Student: The site on this bacterial HEPN domain-containing protein poses a chemical problem: its helices mix nonpolar residues with many carboxylates and a few positive charges, and stripping water from a charge is costly. How does a nanobody cope?

The target is: MANLRVVKKDIDFLLAQVISDCWTFIYINPTKQSEAAIEIMNDAIELRNSLYTRVNHPDRKSLKDSYKAVNIDLLKGVDALFVRISELTK

The starting nanobody, numbered sequentially along its chain, is: QGQLVESGGGLVQPGGSLRLSCADAGSSFEYSKMAWYRQAPGKERELVARIGSFGKLDYADFVKGRFTISRDNAKSTLYLQMNSLKPEDTAMYYCARRGLKDNGPGDYWGQGTRVTVSA

Co-folded model of the target and the binder:
């Protein structure tokens, strides 16, 4: 059963993984590419805040559909961020 | 690489409205950081508005609620809705896409679209 608290917990969990990977990269690579990793972390925070706003102010017509859309966008956004992290090693 | 093509500029009276469009014919548009800049004759380029990868909006102080930046990922198009236009808004308006890598070229630019707000 999805509710506001569970959805927020899922958001925080997945974005913490992104941030953890970015910190690992920064520790290993103290160069200009460290700035790219910091930018990915900032974008992760942006994604969290965007999804939190949508969870806090859902569409009145269907709460269940609003949370489903948030979860879909969470997974898509996190995937895009992980792809950007993998691009840092090229 | 990616190409940015601005349109929607023109001549308008003070108080009027225009909607600028920027088509991104190139690489992935979704999650790109994008912005509108403007440059009046004899002035430096200045930021008008930008939109982050996940929808964070940032507006220059002179906008004061008159302009709205948005994007339509299905059409790979960035918009700038400009309301309550003033003569001082007369400028060439440029669409920009920010580079994501440290050693990249930074912003990619379109050719610009001219906005003239007649006295």
């Amino acid at each position: 059963m999805a509710n506001l608290r569970v959805v927020k917990k899922d958001i925080d969990f997945l974005l913490a993984q992104v941030i953890s990977d970015c910190w690992t990269f920064i520790y290993i690579n103290p160069t200009k590419q460290s700035e790219a990793a910091i930018e990915i972390m900032n974008d992760a925070i942006e994604l969290r805040n965007s999804l939190y706003t949508r969870v806090n102010h859902p569409d009145r017509k269907s709460l269940k559909d609003s949370y489903k859309a948030v979860n879909i966008d969470l997974l898509k956004g996190v995937d895009a961020l992980f792809v950007r992290i993998s691009e840092l090693t090229k | 690489q990616g190409q940015l093509v601005e349109s929607g500029g023109g001549l308008v009276q003070p108080g009027g409205s225009l909607r600028l469009s920027c088509a991104d014919a190139g690489s992935s548009f979704e999650y790109s950081k994008m912005a509108w800049y403007r440059q009046a004759p004899g002035k430096e380029r200045e930021l008008v508005a930008r939109i982050g990868s996940f929808g964070k909006l940032d507006y220059a102080d002179f906008v004061k609620g008159r302009f709205t930046i948005s994007r339509d990922n299905a059409k790979s198009t960035l918009y700038l809705q400009m309301n309550s236009l003033k003569p001082e808004d007369t400028a060439m308006y440029y669409c920009a896409r920010r580079g994501l890598k440290d050693n990249g070229p930074g912003d990619y630019w379109g050719q610009g679209t001219r906005v003239t707000v007649s006295a």

Tutor: We can compare candidates, each built on and judged against the best so far, the incumbent. All structures and binding outcomes here are computed, not measured.

Student: Do the binder swaps F54L, K56E and D102I reduce its hold?

Tutor: Yes, the predicted hold is reduced. In CDR2, binder Phe54 rests against target Asp43, Glu46, Leu47, Gly77 and Leu81, and binder Lys56 against target Glu46. Leucine may fill less space and glutamate may be repelled, but no reliable pose emerges and no swap is isolated.

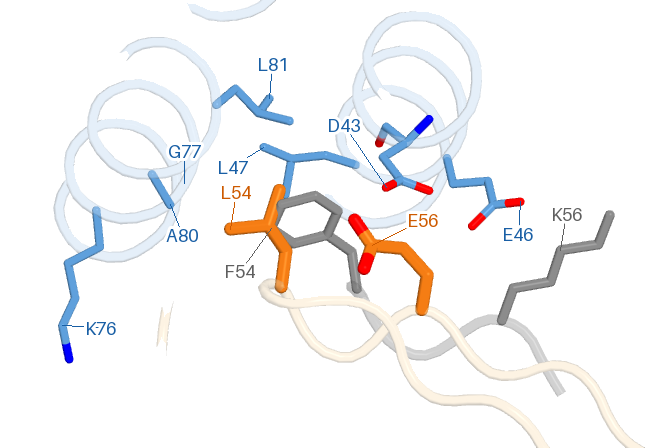
F54L and K56E, old side chains gray and new ones orange, with target residues including Asp43, Glu46 and Leu47 in blue. Each close-up shows one of several predicted models, with close polar atoms joined by dashes; the discussion ignores those that don't recur across predictions.

Student: Would you expect S53R to loosen the hold?

Tutor: Yes, it is predicted to loosen. Binder Ser53 only grazes target Asp43, Glu46 and Arg84. Arginine gives no dependable pose, perhaps through crowding or repulsion from that target arginine.

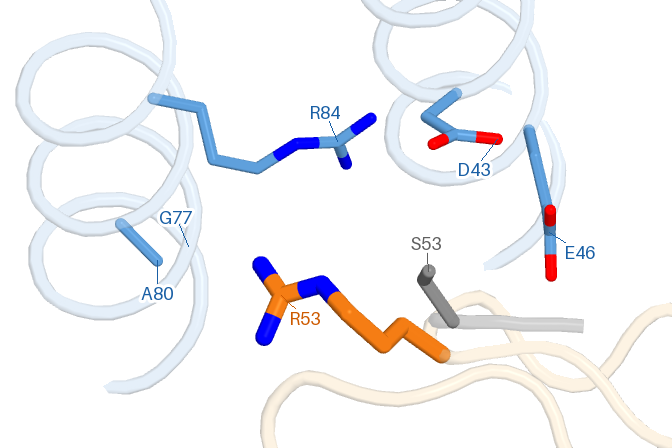
S53R overlaid on the incumbent's pose, near target Asp43, Glu46 and Arg84.

Student: Give a verdict on G52Y: tighter, looser or the same?

Tutor: Looser, as modelled. Binder Gly52 just brushes target Glu46. The candidate's placement is uncertain, but a ring may not fit there.

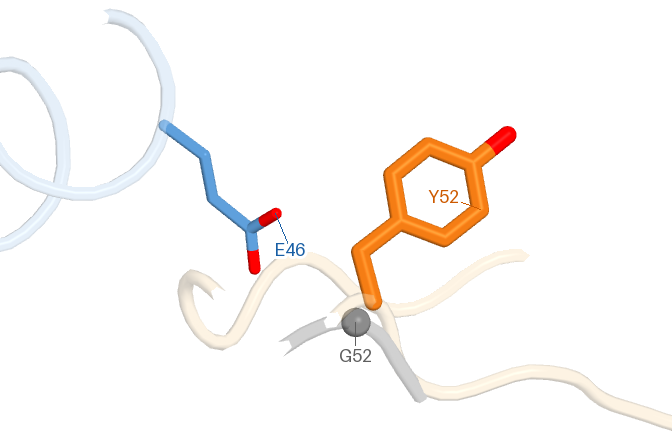
G52Y overlaid on the incumbent's pose, beside target Glu46.

Student: Characterise the outcome of D102S.

Tutor: Improved predicted binding, making this the incumbent. This CDR3 position goes from skimming target Lys32 and Gln33 to skimming Glu39. Binder Tyr31, Leu100 and Asn103 gain contacts with target Lys76, Glu87 and Glu35, respectively. Shedding negative charge near an acidic surface plausibly helps.

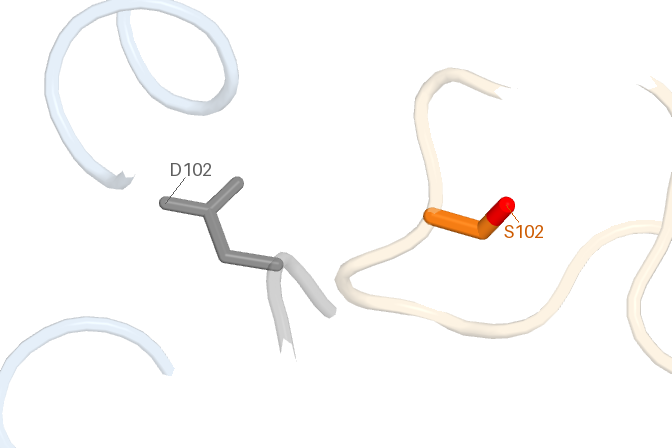
D102S with the old binder overlaid on the new pose, and no target residue close enough to draw.

Student: Do K33N, S53N and K56H raise, lower or preserve binding?

Tutor: They lower predicted binding and leave the pose unresolved. Binder Lys33, in CDR1, forms salt bridges with target Glu39 and Asp43. Neutral asparagine cannot replace these, though both CDR2 swaps near target Glu46 may also contribute.

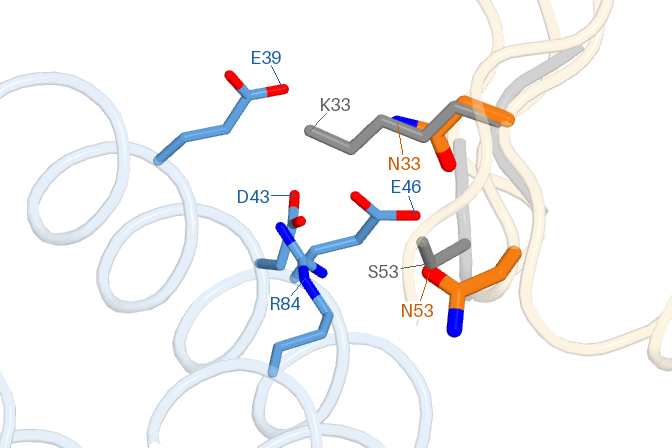
K33N and S53N overlaid on the incumbent's pose, near target Glu39, Asp43 and Glu46.

Student: Does P105I reduce the hold?

Tutor: No, the computed hold is about the same, so the incumbent stays. Neither residue at this CDR3 position steadily touches the target, while binder Leu100 shifts from target Glu87 to Arg84.

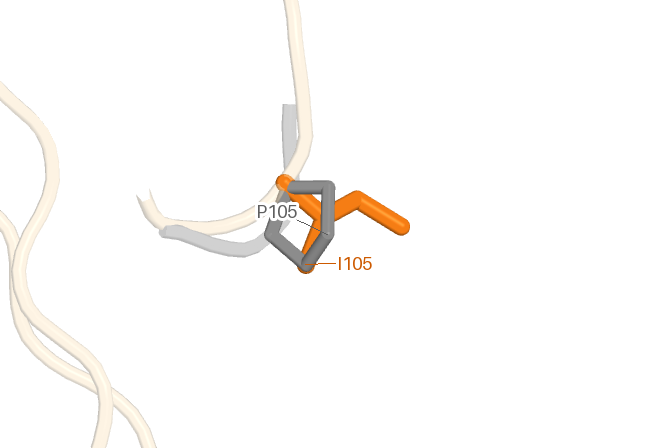
P105I, with no target residue close enough to draw.

Student: Would you expect Y31M, F54D and K101R to loosen it?

Tutor: Yes, greatly, in a prediction with no trustworthy pose. In the incumbent, binder Tyr31 meets target Lys76 and Ala80, and binder Lys101 meets target Glu87. F54D is a likely culprit, replacing a well-packed ring with a carboxylate beside target Asp43 and Glu46.

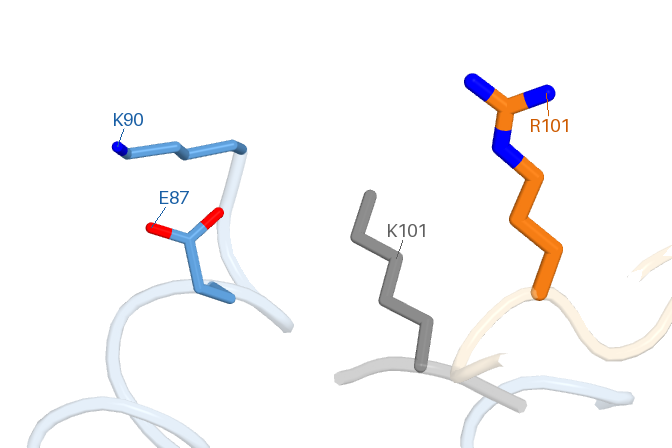
K101R overlaid on the incumbent's pose, near target Glu87 and Lys90.

Student: Your verdict on G55D?

Tutor: Much looser, by prediction. Binder Gly55 makes a backbone hydrogen bond to target Glu46. Aspartate yields no settled pose; it may repel that glutamate or strain a turn suited to glycine.

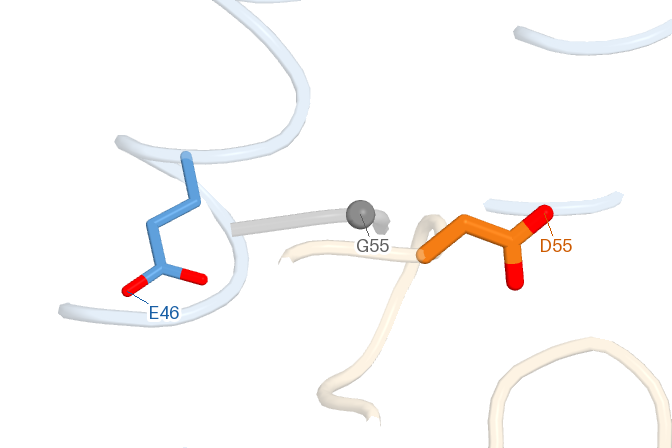
G55D beside target Glu46.

Student: Characterise the outcome of K56D.

Tutor: Severely impaired predicted binding. Binder Lys56 lies against target Glu46 and makes a backbone hydrogen bond to it. The new pose is uncertain, but reversing the charge probably turns attraction into repulsion.

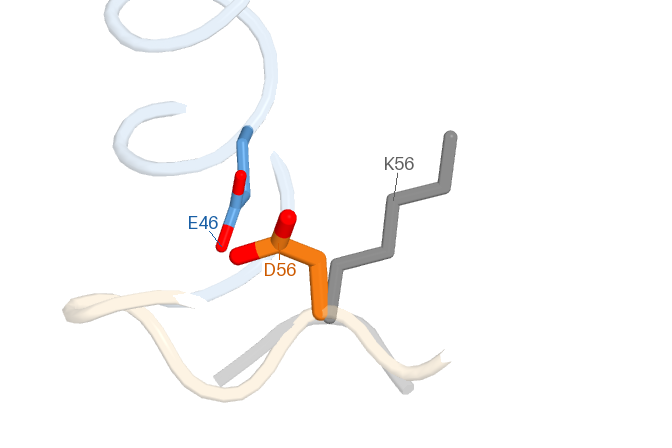
K56D overlaid on the incumbent's pose, beside target Glu46.

Student: Do Y31F, S53A and G99A raise, lower or preserve binding?

Tutor: They raise predicted binding, and all are carried forward. Binder Phe31 keeps its contacts with target Lys76 and Ala80, binder Ala53 gains a backbone hydrogen bond to target Glu46, and binder position 99 still has no steady contact. Binder Lys33, Arg98 and Leu100 add packing, while Asn103 loses its bond to target Glu35. The loops may settle better, but no single swap earns the credit.

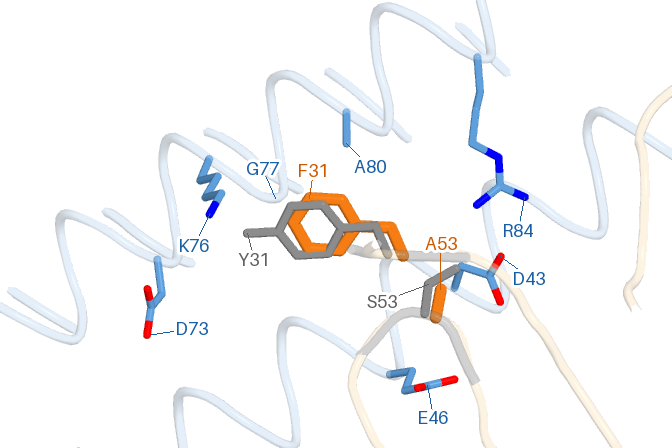
Y31F and S53A with target Asp43, Glu46, Lys76 and Ala80.

Student: Do F54W, G55A and R98L reduce the hold?

Tutor: Yes, the modelled hold drops sharply, without a reliable pose. Larger residues may crowd CDR2 against target Glu46, and leucine cannot keep the salt bridge from binder Arg98, in CDR3, to target Glu39.

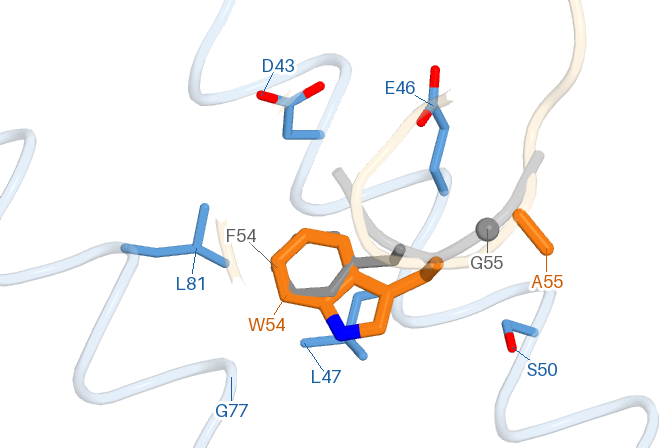
F54W and G55A with target Asp43, Glu46 and Leu47.

Student: Would you expect F54Y to loosen it?

Tutor: Yes, the predicted loss is large, and the placement becomes doubtful. Tyrosine adds only a hydroxyl, suggesting that the space by target Leu47, Gly77 and Leu81 is too snug or nonpolar for it.

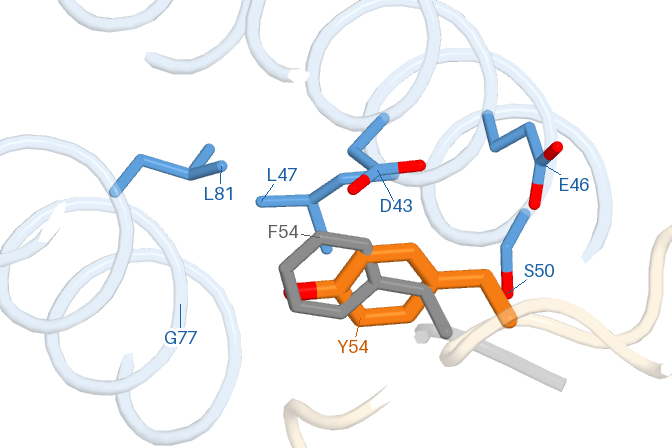
F54Y with target Leu47, Ser50, Gly77 and Leu81.

Student: R98E, S102D and P105L: tighter, looser or the same?

Tutor: Far looser, as computed, with no dependable pose. The incumbent's Arg98 pairs with target Glu39, its Ser102 makes a backbone hydrogen bond to target Gln33, and its Pro105 now touches target Ala36. The added carboxylates probably repel this acidic stretch.

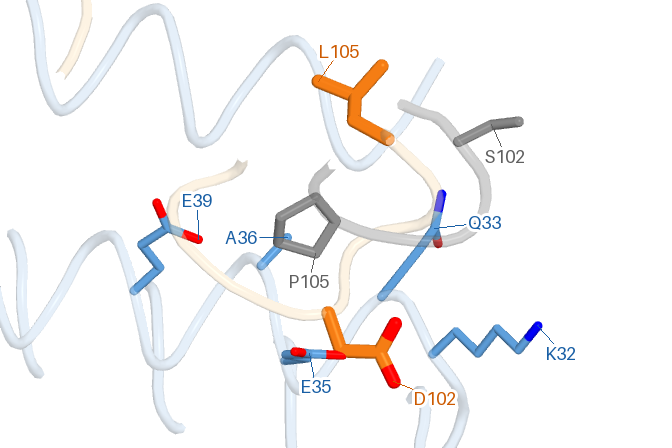
P105L and S102D overlaid on the incumbent's pose, near target Gln33, Ala36 and Glu39.

Student: Characterise P105I on the present incumbent.

Tutor: Improved predicted binding, so it is kept. Where proline touches only target Ala36, isoleucine also reaches target Glu35 and Glu39, although binder Lys33, Leu100 and Ser102 give up some contact. The same swap is roughly neutral on the earlier incumbent, so the intervening swaps may bring this position within reach.

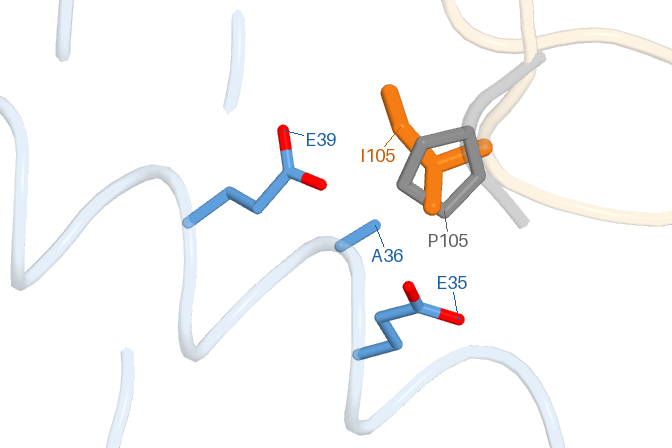
P105I with target Glu35, Ala36 and Glu39.

Student: Do S28I, F54Y and I105L raise, lower or preserve binding?

Tutor: They greatly lower predicted binding, leaving no clear pose. Binder Ser28 has no steady contact to lose, and leucine may alter the packing of binder Ile105. F54Y, damaging alone, could explain the result.

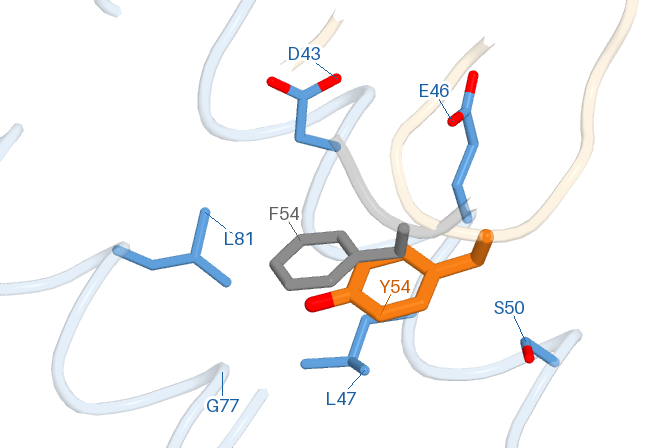
F54Y with target Asp43, Glu46, Leu47 and Leu81.

Student: Do K33Q, F54S and L100M reduce the hold?

Tutor: Yes, the expected hold is far weaker and the pose undetermined. The binder loses the charge of Lys33 and the ring of Phe54, and also changes Leu100, which lies against target Glu87 and Leu88. These costs cannot be separated.

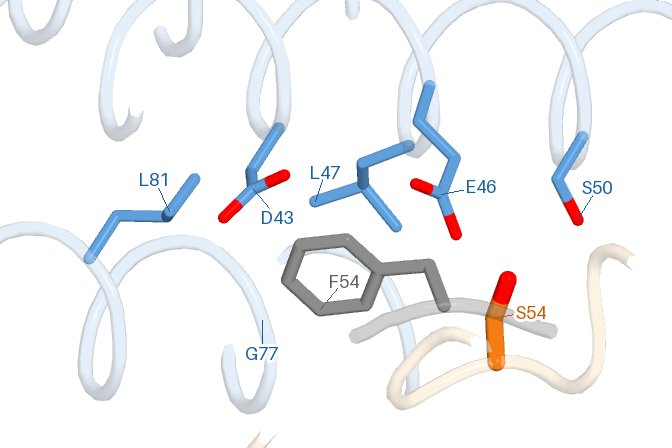
F54S overlaid on the incumbent's pose, near target Leu47, Gly77 and Leu81.

Student: Would you expect G52H, L100W and I105K to loosen it?

Tutor: Yes, it is predicted to loosen greatly. Binder His52 and Lys105 make no steady contact, and binder Trp100 meets target Arg84 instead of Glu87 and Leu88. Binder Lys33 also loses its salt bridge to target Asp43. Added positive charge apparently cannot offset the disturbed fit.

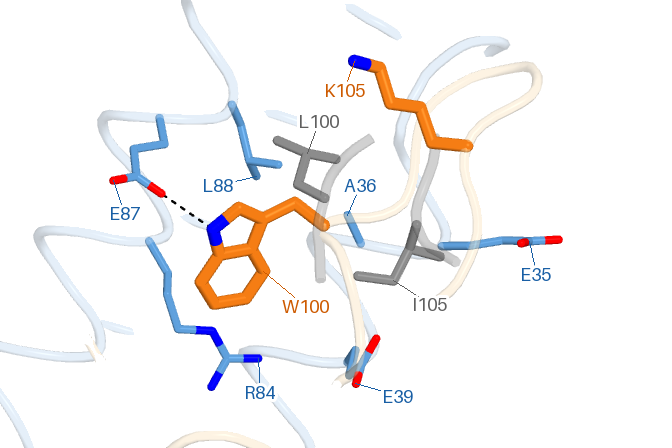
L100W and I105K with target Glu35, Glu39, Arg84 and Glu87.

Student: Your verdict on F54Y alone, on this incumbent?

Tutor: Much looser, as modelled. Binder Tyr54 keeps its contacts with target Asp43, Glu46 and Leu47 but loses Gly77 and Leu81, and binder Ala53 leaves target Asp43. The hydroxyl seems to stop the ring from seating fully.

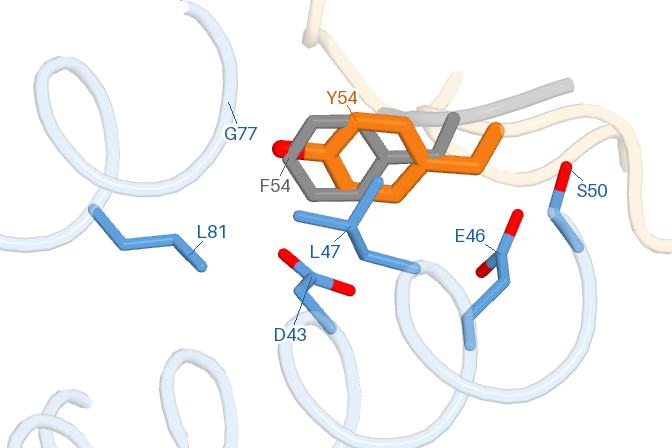
F54Y with target Glu46, Leu47, Gly77 and Leu81.

Student: Which candidate ranks highest overall?

Tutor: The one carrying Y31F, S53A, G99A, D102S and P105I. It is predicted to bind far better than the start, with a confidently modelled interface.

Its sequence is: QGQLVESGGGLVQPGGSLRLSCADAGSSFEFSKMAWYRQAPGKERELVARIGAFGKLDYADFVKGRFTISRDNAKSTLYLQMNSLKPEDTAMYYCARRALKSNGIGDYWGQGTRVTVSA

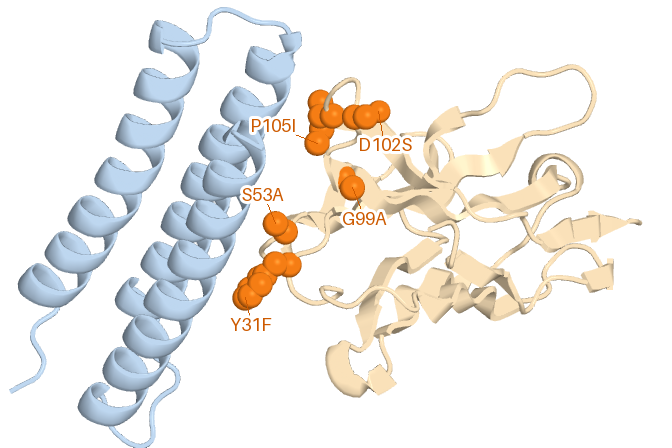
The whole complex, target pale blue and binder pale orange, with side chains that differ from the start as orange spheres.

Student: What does this target want from a binder?

Tutor: The predictions favor phenylalanine at binder position 54, seated against target Leu47, Gly77 and Leu81, with backbone hydrogen bonds from binder positions 54 to 56 to target Glu46. Around that ring they favor small residues at 52, 53 and 55, and lysine at 56.

Charges pair up in the model: binder Lys33 with target Glu39 and Asp43, binder Arg98 with target Glu35 and Glu39, and binder Glu30 with target Lys76. The binder's Phe31, Leu100 and Ile105 supply nonpolar packing, and serine is preferred to aspartate at 102.

The predictions disfavor bulk at binder positions 52 and 53, acids at 55 and 56, and even one extra hydroxyl at 54. Replacing binder Lys33, Arg98 or Leu100 also looks risky, though that evidence comes only from combined swaps.